# Mutating a minibinder against LsrG

The target is the autoinducer-2 (AI-2) modifying protein LsrG from Planctomycetales.

Target sequence: MFCINVVLRVHEESKANEITDLLRKAGQLSRLEPGCLRFEVYHDNNDPQNLLLCEHWEDKEAWEVHKHAEAFTTIYQPQVLPHVDRTPYFCSLVE

Starting binder, the first template: SEREETMRELRRMTKSAMAMHIRLTALYKAQGGRSPELAEMIDEVKQILKAIARALSALEEAQQ

In silico complex, binder last:
Amino acid sequence: MFCINVVLRVHEESKANEITDLLRKAGQLSRLEPGCLRFEVYHDNNDPQNLLLCEHWEDKEAWEVHKHAEAFTTIYQPQVLPHVDRTPYFCSLVE
Amino acid sequence: SEREETMRELRRMTKSAMAMHIRLTALYKAQGGRSPELAEMIDEVKQILKAIARALSALEEAQQ
């Protein structure tokens, strides 16, 4: 299992709702992709500019497929990334 | 260039194969999730998608 958690900090508070809506749509598409086990978007209750993505992929190759899929190429990369600072955490699940 | 044309075609094939995976999954569910042939086809399309992603990554690396 390949786990990546991402903290996204939206540059401008006025765009936070738009970015959240775009991430909702990207999450809906991502969950239809082969090998996507979890794709969750969380909005920080204490800071409207902070979002967290929690992603589980069956393996790293499924995640590489994701980077060429619609959610990534038409939404995340062109419409989200220019407006956020991205901090990825490549994780192992602790049970 | 030949490299960029190949990359464009592989990206188009990714979109087509993704659509096929979605349709096969829907058909599999519509038949009660019991067809071993459809389950095999779904896995095969997933492997094709992974192979395309490997090819794209190799071409992107060589471009840099």

Every structure and binding change here is a computational prediction, not an observation.

## Around the target's P34 and H68

Is M18I/I22M bad news for binding? On the binder's first helix, M18 rests against target E33 and P34, while I22 grazes target L32.

Yes, predicted binding suffers. I18 keeps target P34 but trades E33 for A69, M22 settles against target L32, and binder K50 slips off target A62 and V65. Branched isoleucine may fit less well than flexible methionine at position 18, but either mutation could be responsible.

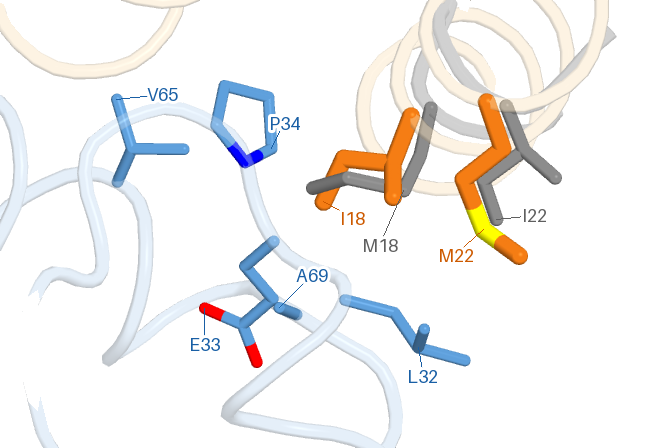
M18I/I22M beside target L32, E33, P34 and A69, with old side chains in gray, new ones in orange and target residues in blue. Throughout, dashed lines are the polar contacts of just the one model drawn; a bond that most other predictions lack is treated as absent in the text.

Any benefit from K46H/L49I? On the second helix, K46 touches target P34 and forms a salt bridge with its E58, while L49 contacts target P34 and V65.

None: the model makes it a large liability. H46 loses target E58, and both I49 and binder M18 let go of target P34. Giving up a charge pair along with cover for the proline probably explains the cost.

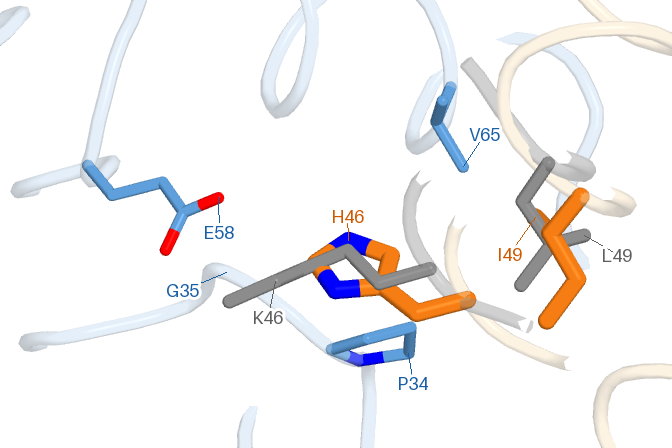
K46H/L49I with target P34, G35, E58 and V65.

Does binding rise after E60Q, which replaces a glutamate that only brushes target H68?

No, it is predicted to fall. Q60 brushes the same histidine, so the contacts don't explain the loss.

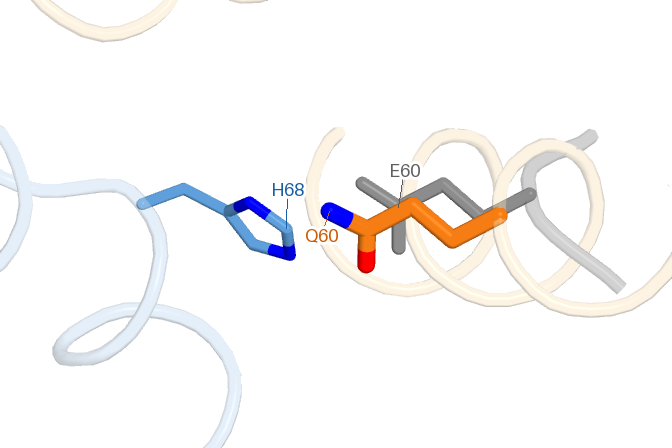
E60Q next to target H68.

Does binding drop with L49Y, which puts an aromatic ring where leucine meets target P34 and V65?

Yes, computed binding drops. Y49 keeps both partners, but binder K46 stops packing against target P34 and E58, and binder K50 loses its salt bridge to that glutamate. The ring may nudge its neighbors out of place.

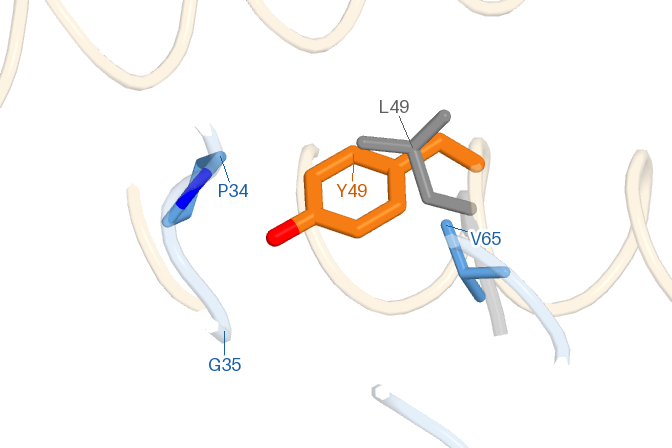
L49Y with target P34, G35 and V65.

## The acidic patch and positions away from it

On a budget that only covers improvements, does H21N/K50E qualify? Binder H21 leans on target P34, while K50 forms salt bridges with target E58 and D59 and lies along its E61, A62 and V65.

It doesn't. Predicted binding goes far down, and the binder can't be placed reliably. A glutamate facing acidic residues probably meets repulsion, though H21N may contribute.

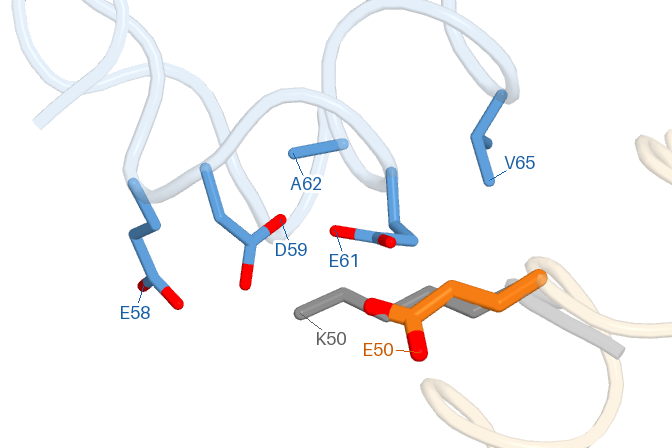
K50E among target E58, D59, E61, A62 and V65.

Does K50N, which swaps that salt-bridging lysine for a neutral amide, match, exceed or fall short of the template?

It falls far short in the prediction. N50 touches only target E61, and binder K46 and A53 lose packing too. This single mutation suggests that lysine's charge and reach matter here.

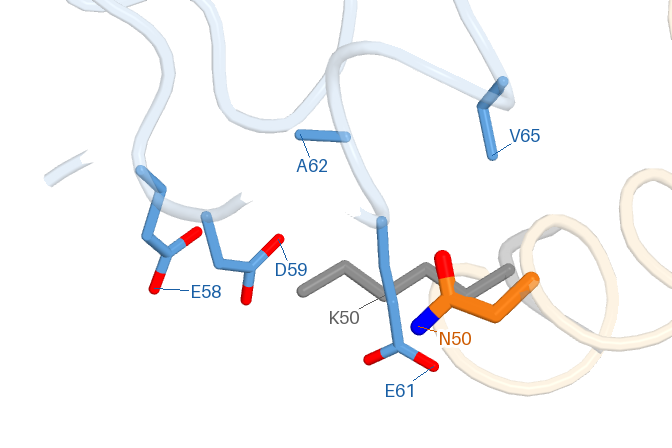
K50N with target E58, D59, E61, A62 and V65.

Is R11Q/M41Q bad news, given that neither binder residue makes a lasting contact with LsrG?

No, good news: predicted binding rises, and this variant becomes the template. Neither glutamine holds a contact either, and binder K50 loses target A62, so the interface offers no explanation. Both mutations carry forward.

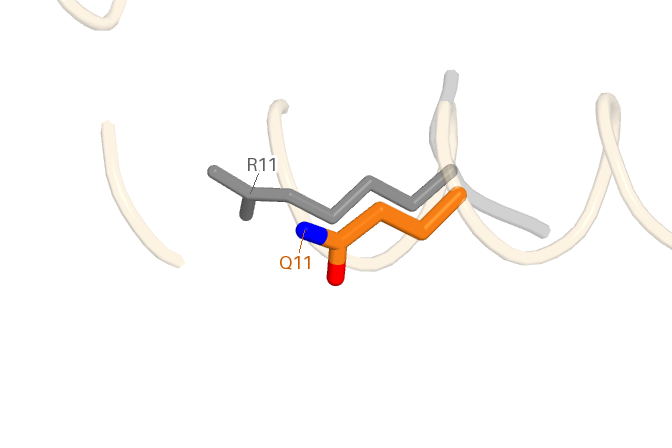
R11Q, with no target residue near enough to be drawn.

Is there any benefit in K50F? In the new template, the lysine pairs with target E58 and D59 and lies against its E61 and V65.

None, it's a predicted liability. F50 covers target E61, A62 and V65 but can't form salt bridges. Nonpolar packing seems an incomplete substitute for charge.

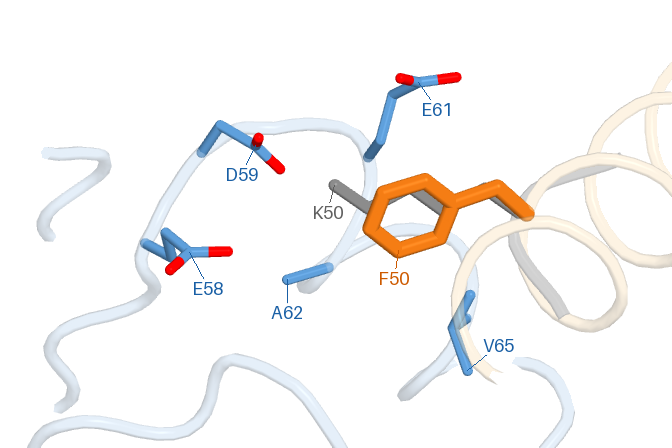
K50F beside target E58, D59, E61, A62 and V65.

## From P34 to the target's E64–H68 helix

Does binding rise after H21Q/L56F? Binder H21 sits against target P34, and L56 against target H68.

No, it falls steeply in the model, which finds no trustworthy bound arrangement. Losing a ring beside the proline or crowding the target histidine could each be to blame.

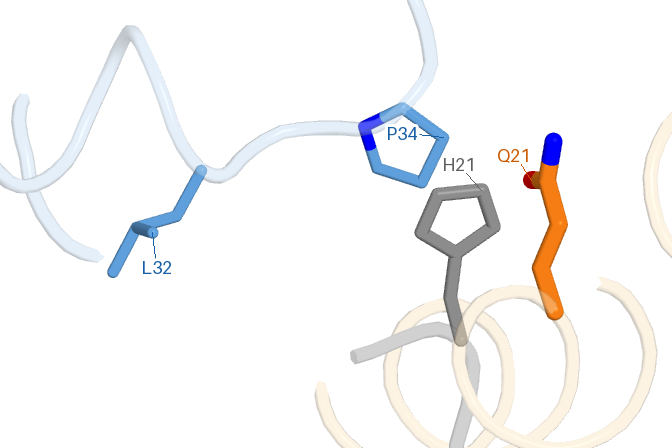
H21Q near target L32 and P34.

Does binding drop with L49I/S57R? Binder L49 spans target P34 and V65, while S57 skims target E64 and H68.

Yes, it is expected to drop. I49 keeps both partners, R57 only grazes target E64, and binder M18 loses target E33. The arginine finds no salt bridge and isoleucine may subtly shift the packing, but their effects can't be separated.

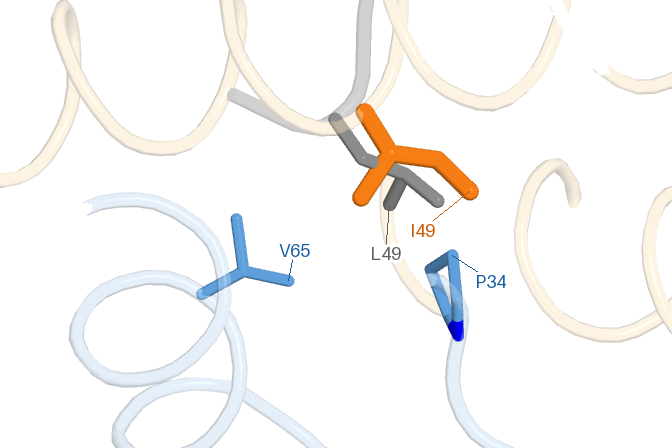
L49I against target P34 and V65.

If only gains earn a place, does E60I make the cut? In this template, E60 hydrogen-bonds to target H68.

It doesn't: predicted binding is about flat, so the template stays. I60 makes only glancing contact with the histidine, suggesting that the hydrogen bond is dispensable.

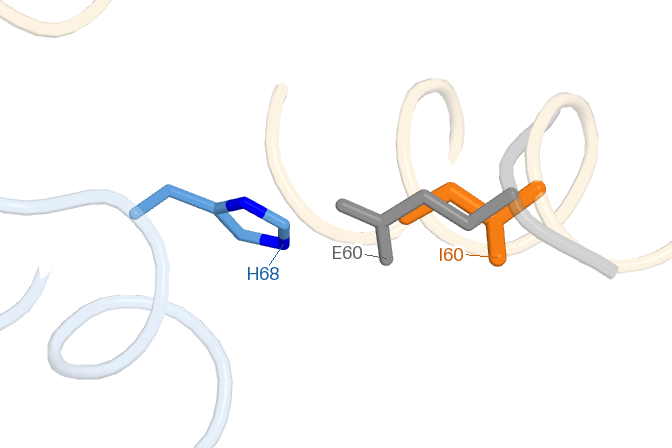
E60I beside target H68.

Does K15R/A53I keep, beat or trail the template's binding? Binder K15 has no stable partner, and little A53 tucks against target V65.

It trails by a wide computed margin. R15 stays unengaged, while I53 reaches target E64, V65 and H68. Meanwhile, binder I22 loses target L32, and binder K50 loses target V65. Extra bulk at position 53 may wedge the surfaces apart even as it adds local contacts.

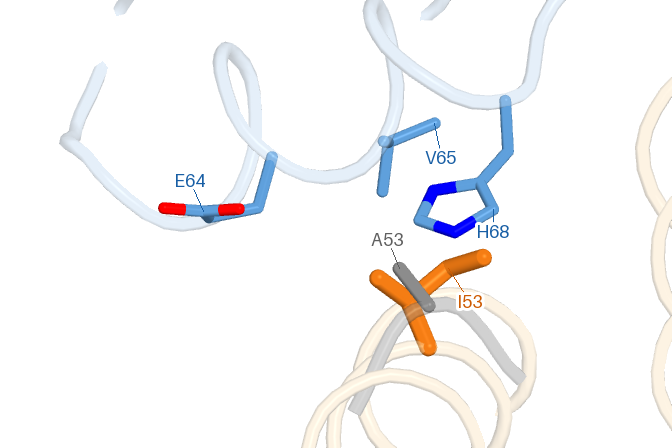
A53I with target E64, V65 and H68.

Does K15R/A53L spell trouble? It changes the same free lysine and puts leucine where alanine meets target V65.

Yes, modelled binding suffers badly, and no dependable complex emerges. That again points to limited room at position 53, although both variants also carry K15R.

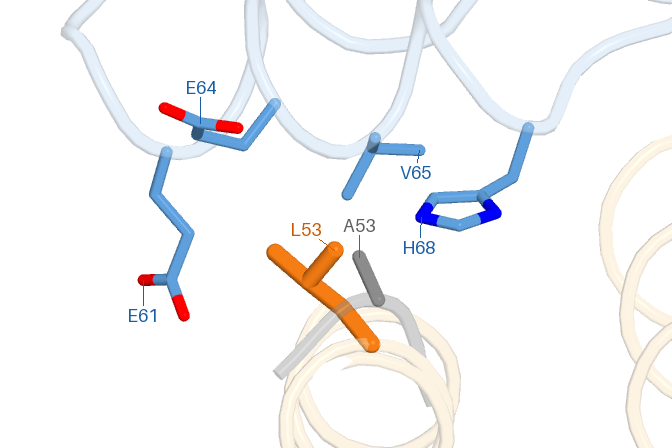
A53L with target E61, E64, V65 and H68.

Is anything gained from K15Y/E60N, which replaces the unengaged lysine and the glutamate bonded to target H68?

No, the prediction is a loss. Y15 lies against target A69 and E70 and hydrogen-bonds to its T73, while binder Q11 bonds to the backbone of target H68. However, N60 scarcely reaches that histidine, and binder K50 loses its salt bridge to target E58. The new contacts may come at the expense of a more valuable one.

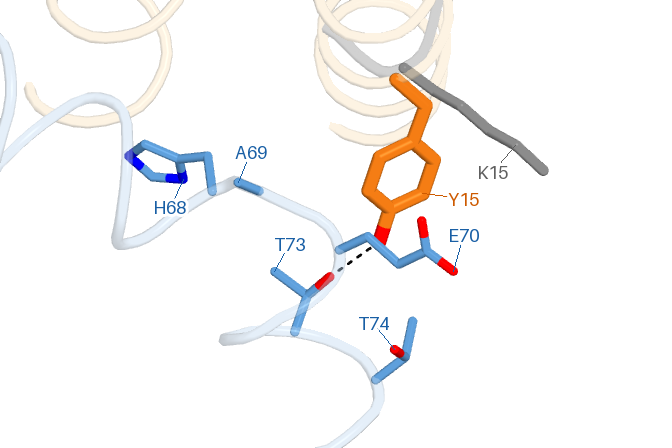
K15Y near target H68, A69, E70 and T73.

## The L32–P34 stretch and its acidic neighbors

Does binding go up after I22K/L49Y? Binder I22 rests on target L32, and L49 on target P34 and V65.

No, predicted binding plunges, leaving the bound structure uncertain. L49Y alone is unfavorable on the earlier template, and a charge beside the target's leucine plausibly adds to the damage.

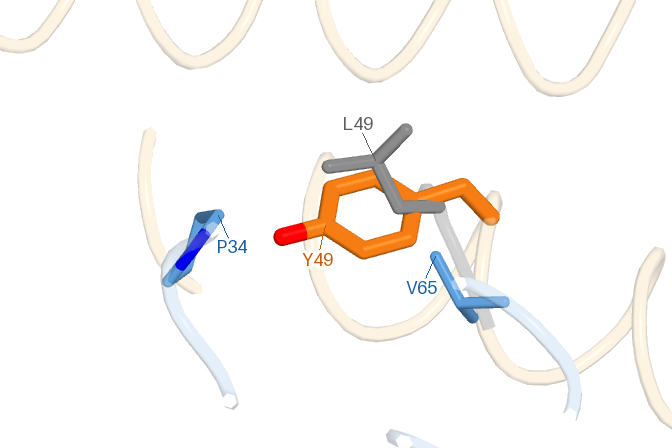
L49Y beside target P34 and V65.

Does T14A/K50Y lower binding? Binder T14 lightly touches target H68, while K50 bridges to target E58 and D59 and contacts its E61 and V65.

Yes, the computed drop is large. A14 holds no contact. Y50 hydrogen-bonds to target D59 and spreads over its E61, A62 and V65, but the salt bridges are gone. Lost charge is again the likely cause, perhaps compounded by T14A.

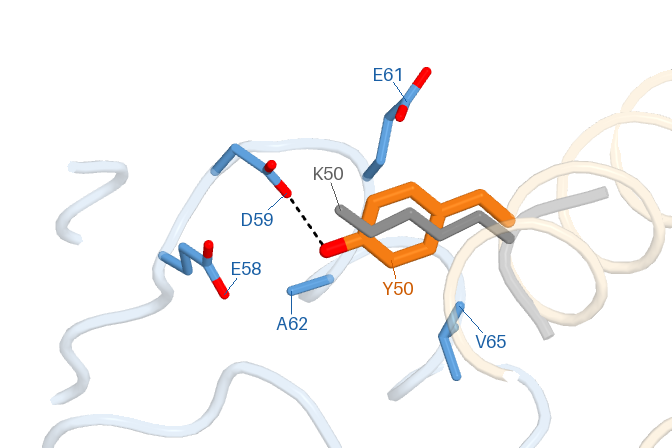
K50Y among target E58, D59, E61, A62 and V65.

With room only for stronger binders, does H21Y qualify? The histidine it replaces leans on target P34.

It qualifies: predicted binding goes up, and the variant becomes the template. Y21 keeps target P34 and adds E33. Aromatic rings often pack well against proline, and the larger one probably covers more of this loop.

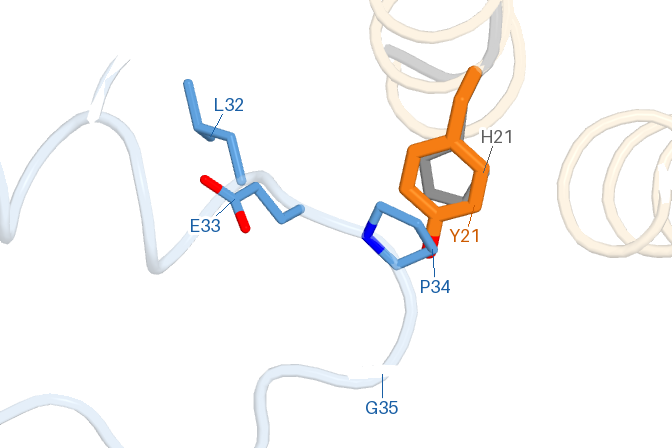
H21Y with target L32, E33, P34 and G35.

## What LsrG wants at the interface

The best design carries R11Q/H21Y/M41Q and is predicted to bind far better than the starting binder, with a confidently modelled interface.

Final sequence: SEREETMRELQRMTKSAMAMYIRLTALYKAQGGRSPELAEQIDEVKQILKAIARALSALEEAQQ

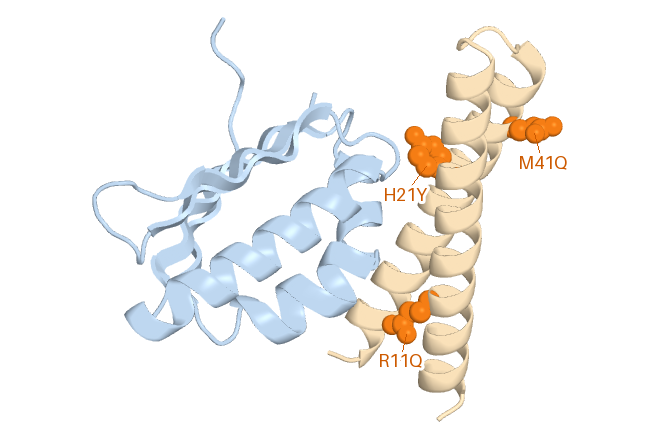
The final complex, with the target in pale blue, the binder in pale orange and the side chains changed by R11Q/H21Y/M41Q as orange spheres.

The predictions favor long, positive side chains facing the target's acidic patch. Binder K50, paired with target E58 and D59, is the clearest case, since every variant that replaces it fares worse. Binder K46 and R54 add salt bridges to target E58 and E61, respectively.

They also favor snug cover for the target's L32–P34 stretch, with tyrosine at binder position 21 supported by M18, I22 and L49. Against the target's helix, they favor keeping the small binder A53 opposite target V65, and binder L56 on target H68, though that evidence comes from paired mutations. Binder position 60 accepts glutamate or isoleucine, while variants with an amide there do worse. Glutamines at binder positions 11 and 41 help as a pair, for reasons the contacts don't reveal.

The model argues against removing the binder's charge at position 50, adding bulk at 49 or 53, and trading established salt bridges for extra contacts at the rim.